# Side-chain changes in a minibinder against a Levilactobacillus regulator

The target is a helix-turn-helix transcriptional regulator from Levilactobacillus.

Target sequence: MDIVKSEVKTMITKSKLKVRSSRALKHQIAMAGLTTKRLAESVDITASYASNIINGKANPGPTTALKIALELSKRLNENMGVNDIFFDVAVKKNATLNFIEPEEVS

Starting minibinder: SSPELASEILNYFLAALVRLARRSPRAFRRFSRRSDEEDADLFERAQRRAGGDLRRAADILVRELEAEAEDEDEDD

Predicted starting complex, target first:
């Protein structure tokens, strides 16, 4: 079946990652001693694209997201993975669901 | 397609790339200059060689990328 043979490539290429918190990511970049432009250079993307990623206006694919996480992990000397900075847009964040539950009180 | 399966595939793919970056930073830098589509294609080919086993596919991917980097150095 096509899903078994091509599912890996399709799922990776359709995976889009969104910044969990623009504010937190900006803080981490500053703590790493980087500007947006220097981060962009280190991960081989344009400064404009890096800015859009950081501000949540662009959703990078997994490899770009990983390069950002690894650069920050290296400079901060911390274990940081993609999931610490980004979430998969196709998978909803659990924290958001908890804020919806109070509707039943009415 | 299942969000849990997609997350599992992505996790093995990213774990392989982290392992490559740690063991061979030169090979990782060369590999990561490609688009996500090219990277995903390489992993899919490894997955087919591994008979669908994502863990083994990740091992194959890392070994092949390390070997590819060595072959290029040999020519220089």
């Amino acid at each position: 079946m096509d899903i078994v043979k091509s599912e890996v490539k399709t799922m990776i290429t359709k995976s889009k990652l969104k910044v969990r918190s623009s504010r937190a990511l900006k803080h981490q970049i500053a703590m790493a001693g980087l500007t947006t432009k220097r981060l962009a250079e280190s991960v081989d993307i344009t400064a404009s694209y890096a800015s859009n990623i950081i501000n949540g206006k662009a959703n990078p694919g997994p490899t770009t997201a990983l390069k950002i996480a690894l650069e920050l992990s290296k400079r901060l000397n911390e274990n940081m993975g993609v999931n610490d900075i980004f979430f998969d847009v196709a998978v909803k964040k659990n924290a958001t669901l908890n804020f919806i539950e109070p509707e039943e009180v009415s | 397609s299942s969000p849990e399966l997609a997350s599992e595939i992505l996790n093995y793919f990213l774990a392989a790339l982290v392992r490559l970056a740690r063991r061979s930073p030169r090979a990782f830098r060369r590999f990561s200059r490609r688009s996500d589509e090219e990277d995903a294609d390489l992993f899919e080919r490894a997955q087919r060689r591994a008979g669908g086993d994502l863990r083994r596919a990740a091992d194959i991917l890392v070994r092949e990328l390390e070997a590819e980097a060595e072959d290029e150095d040999e020519d220089d």

Every structure and binding outcome described here is predicted by computation, not measured.

## Ser32Gln + Asp41Gln

In the starting binder, Ser32 lies against target Lys67 with a backbone hydrogen bond, and Asp41 forms a salt bridge with target Lys9. With glutamine at both positions, predicted affinity falls, so the starting design stays. The mutant cannot be placed reliably on the target, leaving the cause open.

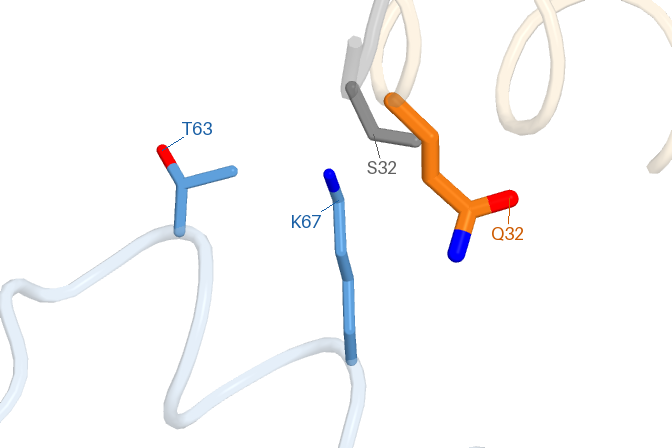
Ser32Gln, with the old side chain gray, the new one orange, and target Thr63 and Lys67 blue. In every panel, a dashed line is a polar contact in that particular model; some don't hold up in repeat predictions, and the text doesn't count them.

## Phe13His + Val18Gln

On binder helix 1, Phe13 touches target Ile12 and Val18 touches target Leu66. The modelled interface improves, making this the best design so far. In a shifted pose, His13 meets target Pro62, Gln18 keeps target Leu66, and binder Leu10 gains target Leu17 and Asp88. The benefit may come from reseating the helix.

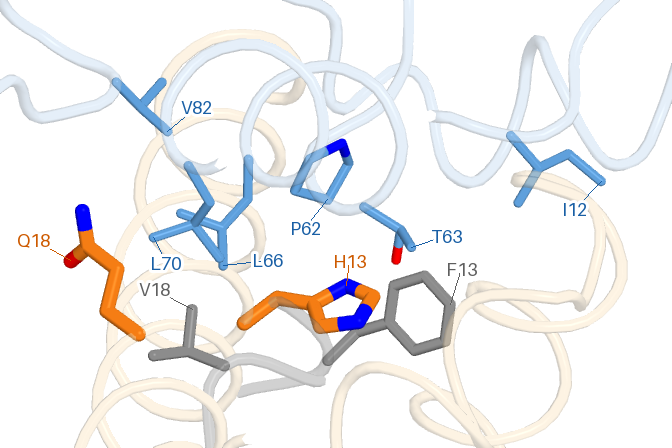
Phe13His + Val18Gln with target Ile12, Pro62 and Leu66.

## Ser2Arg + Asp41Glu

Neither Ser2 nor Asp41 of the binder now holds a steady target contact. Predicted affinity rises, and both changes are kept. The binder moves again: Arg2 grazes target Met11, Glu41 reaches target Ile12, and His13 hydrogen-bonds to target Thr13. The longer side chains plausibly help through their reach.

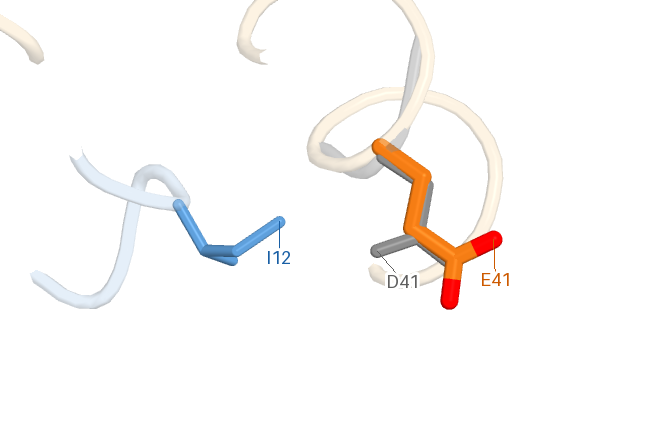
Asp41Glu with target Ile12, the old binder laid onto the new pose.

## Phe28Met + Arg33Gly

On binder helix 2, Phe28 covers target Leu66, Lys67 and Leu70, while Arg33 brushes target Asp44 and Lys67. Predicted affinity is far lower, and the mutant is dropped. Met28 retains only target Leu66, and the shifted binder loses contacts with target Thr13. Removing the ring probably costs packing, and glycine may also loosen the helix.

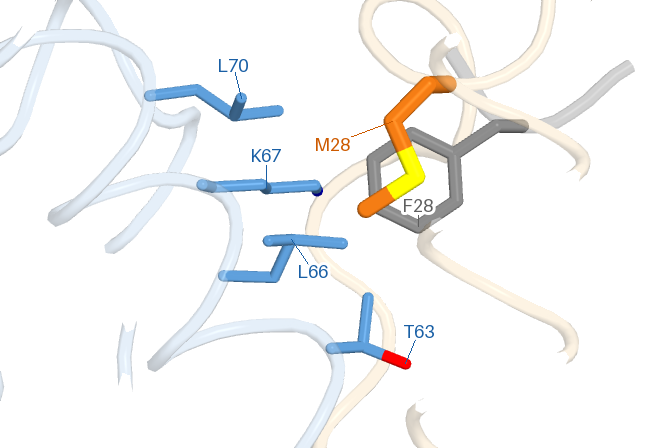
Phe28Met with target Leu66, Lys67 and Leu70.

## Phe28Trp + Gln47Tyr

Binder Phe28, on that same patch, changes together with Gln47, which touches target Thr10 and hydrogen-bonds to the target Met11 backbone. The modelled interface improves, and the pair carries forward. Trp28 preserves the old ring's contacts, Tyr47 meets target Val8, and a shift brings binder Ile9, Ala40 and Phe43 onto target Ile12. Better burial of nonpolar surface is the likely gain.

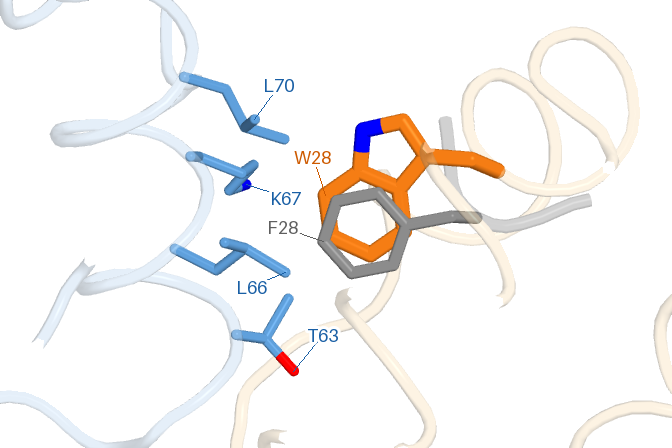
Phe28Trp with target Leu66, Lys67 and Leu70.

## Ile9Thr + Ala40Tyr

Binder Ile9 sits among target Val8, Met11 and Ile12, and Ala40 rests on target Ile12 and Thr13. Predicted affinity falls, so neither change stays. Thr9 makes only glancing contact, while Tyr40 reaches target Lys14 and Pro62 and hydrogen-bonds to the target Ser15 backbone. These additions, in an altered pose, apparently fail to repay the lost hydrophobic packing.

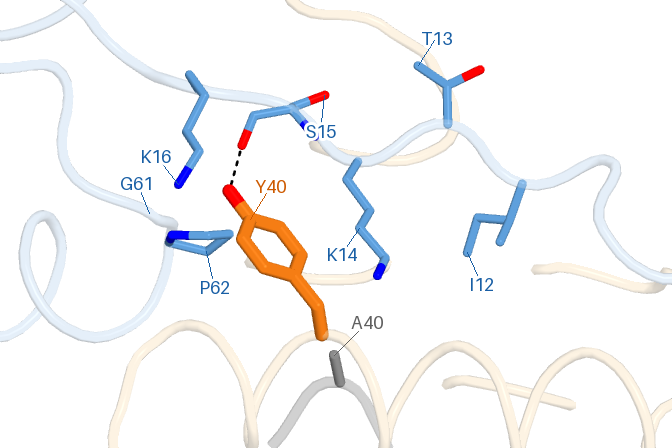
Ala40Tyr with target Lys14, Ser15 and Pro62.

## Glu4Ser + Ile9Glu

Binder Glu4 has no stable target partner, whereas Ile9 contacts target Val8, Met11 and Ile12. The modelled interface deteriorates, and the mutant is discarded. Glu9 holds only target Ile12, and binder Leu5 leaves target Met11 as the pose shifts. A carboxylate probably suits this nonpolar patch poorly.

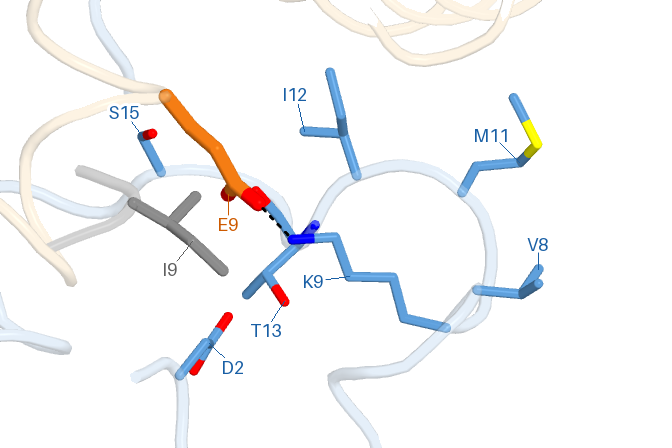
Ile9Glu with target Val8, Met11 and Ile12.

## Ser7Arg + Phe31Leu + Glu44Phe

Binder Ser7 skims target Asp88 and Val91, Phe31 makes no lasting contact, and Glu44 lies on target Lys9 and Ile12. Predicted affinity is higher, and this becomes the best design so far. Arg7 settles against target Val91, Leu31 stays unengaged, and Trp28 adds target Thr63. Binder Phe44 keeps the glutamate's partners and may better match their hydrocarbon surfaces, though its contribution is not isolated.

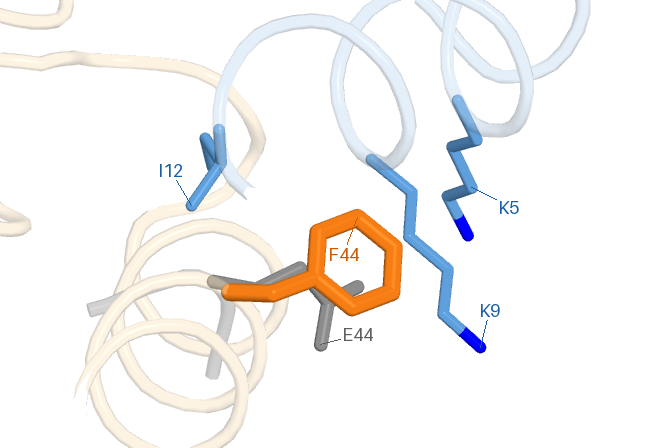
Glu44Phe with target Lys5, Lys9 and Ile12.

## Gln18Val + Ser32Glu + Phe43Lys

Binder Gln18, Ser32 and Phe43 contact target Leu66, Lys67 and Ile12, respectively. Predicted affinity falls sharply, and the changes are dropped. No dependable pose emerges, so contacts cannot explain the loss, but offering a negative charge to target Lys67 does not rescue this combination.

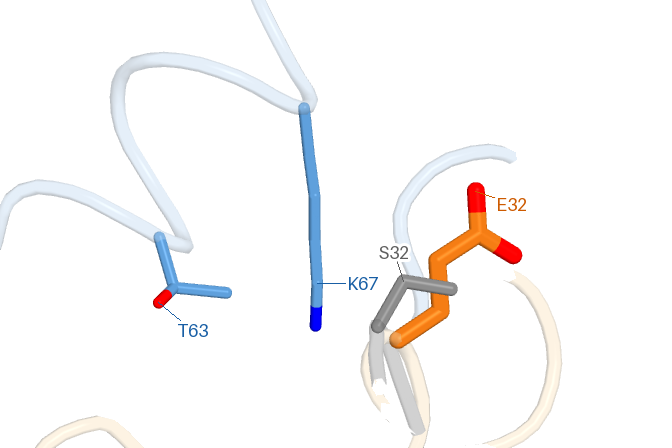
Ser32Glu with target Thr63 and Lys67.

## Ala21Val + Asp53Ser

Binder Ala21 just reaches target Leu70, and the binder's loop residue Asp53 has no regular target contact. Predicted affinity is essentially unchanged, so the best design so far stands. Val21 rests more fully on target Leu70, seemingly to little effect, and Ser53 remains uninvolved.

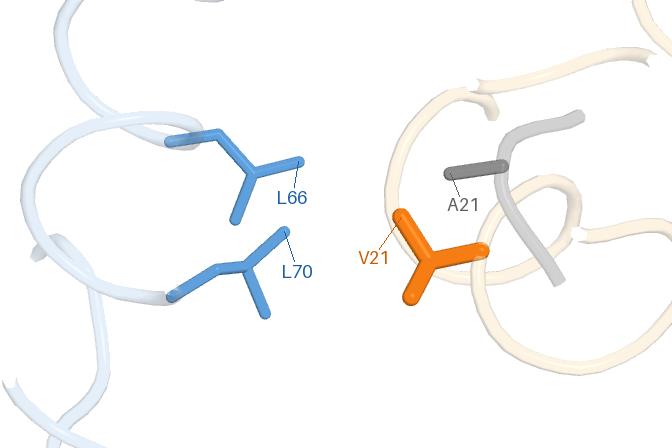
Ala21Val with target Leu66 and Leu70.

## Pro3Ser + Leu5Phe + Trp28Tyr + Tyr47Met

Binder Pro3, Leu5 and Tyr47 touch target Asn94, Met11 and Val8, respectively, and Trp28 spans target Thr63, Leu66, Lys67 and Leu70. Predicted affinity is lower, and the mutant is set aside. Phe5 adds target Met1 and Ile3, but Ser3 disengages, Tyr28 misses target Thr63, and Met47 makes only faint contact. Together these losses probably outweigh the gains.

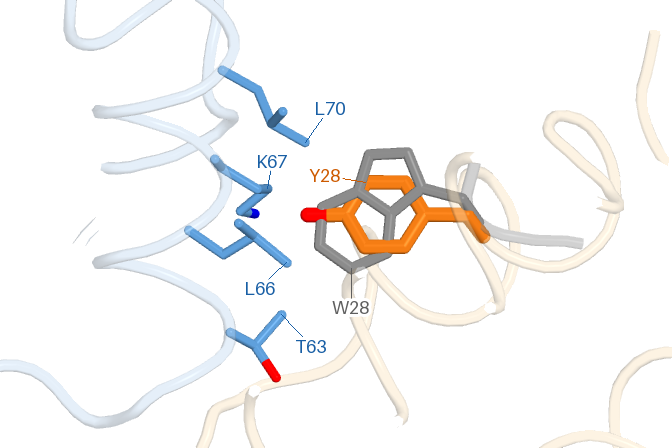
Trp28Tyr with target Thr63, Leu66, Lys67 and Leu70.

## Leu31Asn + Asp36Arg

Binder Leu31 lacks a steady target partner, while Asp36 hydrogen-bonds to the backbone of target Gly61, Thr63 and Thr64, and to the Thr64 side chain. The modelled interface deteriorates severely, and neither change is kept. Arg36 lies on target Thr13 instead, and the displaced binder loses contacts with target Met11 and Ile12. Aspartate likely caps the exposed backbone amides where a target helix begins, a role arginine cannot fill.

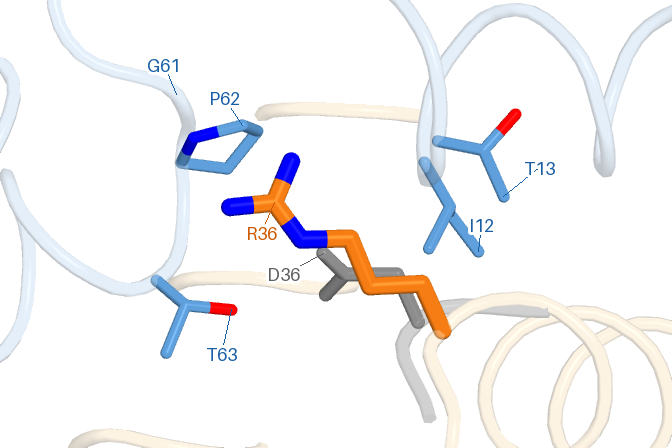
Asp36Arg with target Thr13, Gly61 and Thr63, the old binder laid onto the new pose.

## Phe44Tyr + Gly51Ile

Binder Phe44 rests on target Lys9 and Ile12, and Gly51 sits in a binder loop without steady target contact. Predicted affinity is much lower, so the mutant is rejected. Its pose is too uncertain to show whether the added hydroxyl or a strained loop is responsible.

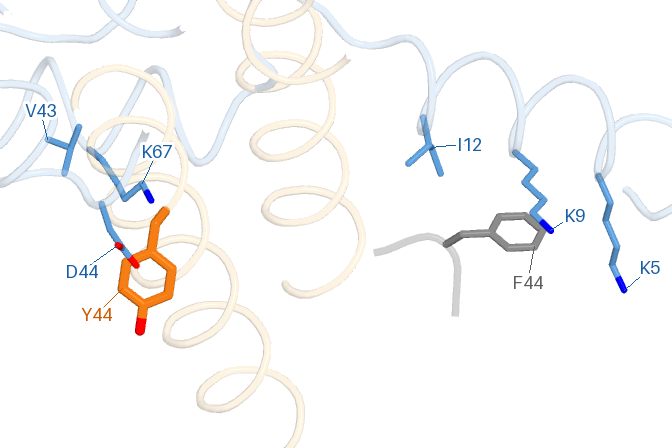
Phe44Tyr with target Lys9 and Ile12, the mutant laid onto the earlier design's pose.

## Pro3Leu + Leu5Ala + Leu17His

Binder Pro3 touches target Asn94, Leu5 touches target Met11, and binder Leu17 lies on target Pro62 and Thr63. Predicted affinity falls steeply, and the changes are discarded. Leu3 moves to target Ala90 and Val91, Ala5 keeps target Met11, and His17 trades target Pro62 for Leu66 and a hydrogen bond to Thr63. The new contacts may not compensate for removing hydrophobic bulk at positions 5 and 17.

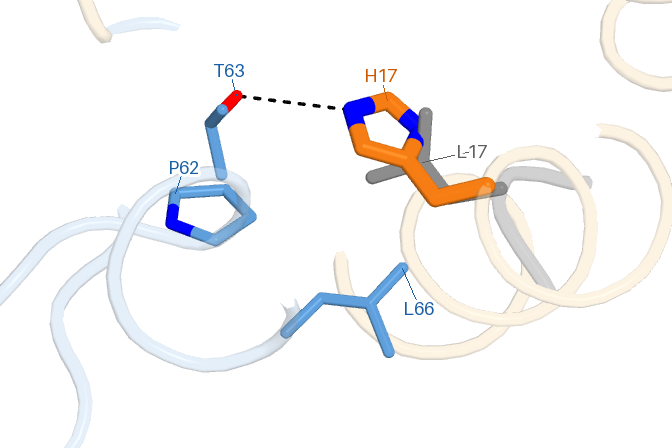
Leu17His with target Pro62, Thr63 and Leu66.

## Asp39Gly + Ala40Gly + Glu41Met + Ile60Val

Binder Asp39 hydrogen-bonds to target Thr63, Ala40 touches target Ile12 and Thr13, Glu41 grazes target Lys9, and Ile60 lies outside the interface. Predicted affinity rises, and all four changes are kept. The glycines contribute little contact and Val60 none, but Met41 lies along target Lys9 and Thr13. Binder Asp36 and Tyr47 gain packing against target Thr63 and Ile12, respectively, suggesting a closer fit of helix 3.

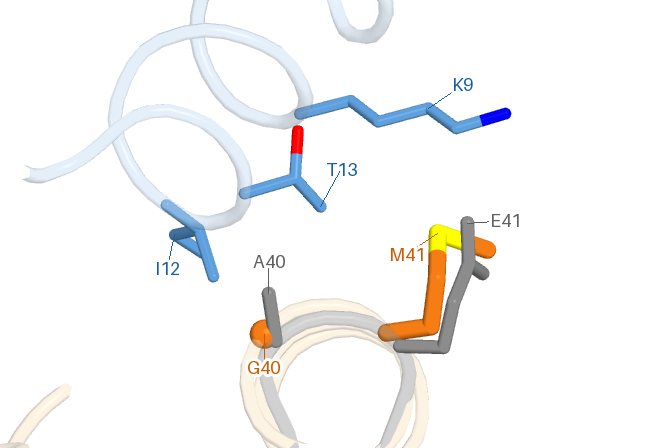
Ala40Gly + Glu41Met with target Lys9, Ile12 and Thr13.

## Leu10Arg + Ser32Thr + Phe44Leu + Tyr47Ile

Binder Leu10 nestles among target Leu17, Pro62 and Asp88, Ser32 holds target Lys67, and Phe44 and Tyr47 together cover target Val8, Lys9 and Ile12. The modelled interface deteriorates greatly, and the mutant is dropped. In a shifted pose, Arg10 hydrogen-bonds to target Ser15 and forms a salt bridge with target Asp88 but leaves the nonpolar partners. Binder Thr32 and Leu44 keep their contacts, while Ile47 scarcely reaches the target. Lost hydrophobic packing is a plausible cause.

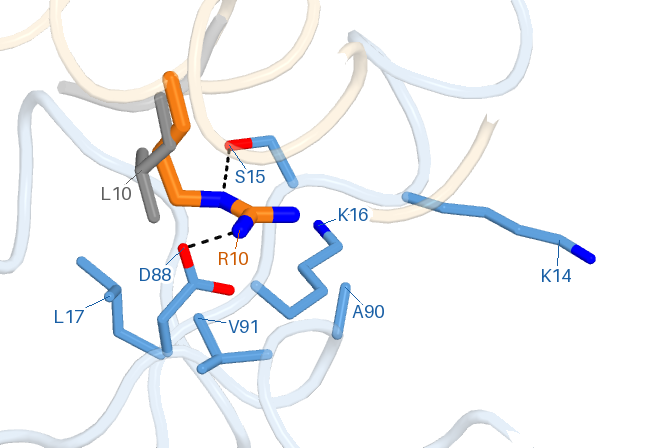
Leu10Arg with target Ser15, Leu17 and Asp88.

## The final design and what the predictions favor

The best design overall is the mutant that adds Asp39Gly + Ala40Gly + Glu41Met + Ile60Val to the earlier retained changes. Its interface is modelled confidently, and its predicted affinity is far higher than at the start.

Final sequence: SRPELAREILNYHLAALQRLARRSPRAWRRLSRRSDEEGGMLFFRAYRRAGGDLRRAADVLVRELEAEAEDEDEDD

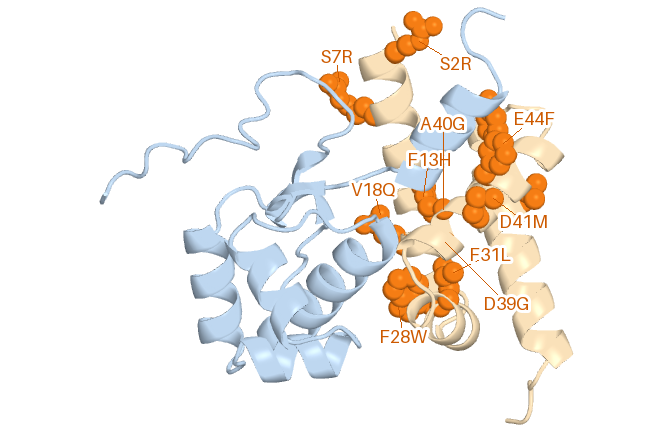
The final complex, with the target pale blue, the binder pale orange, and side chains that differ from the start as orange spheres.

Because every mutant combines changes, preferences at single positions are inferences. The predictions favor hydrophobic cover for the target helix from Val8 to Thr13, supplied by binder Leu5, Ile9 and Met41 and the rings of Phe43, Phe44 and Tyr47. Around target Pro62, they favor binder leucines at 10, 14 and 17, with polar His13 and Gln18 accommodated alongside. They also favor a broad aromatic at binder position 28, preferably tryptophan, a small serine at 32 beside target Lys67, and aspartate at 36 to accept backbone hydrogen bonds.

Changes to avoid in the binder are polar or charged residues at 9, 10 and 17, loss of the ring at 28 or 47, and charge reversal at 36. In these models, a new hydrogen bond or salt bridge seldom makes up for lost nonpolar packing.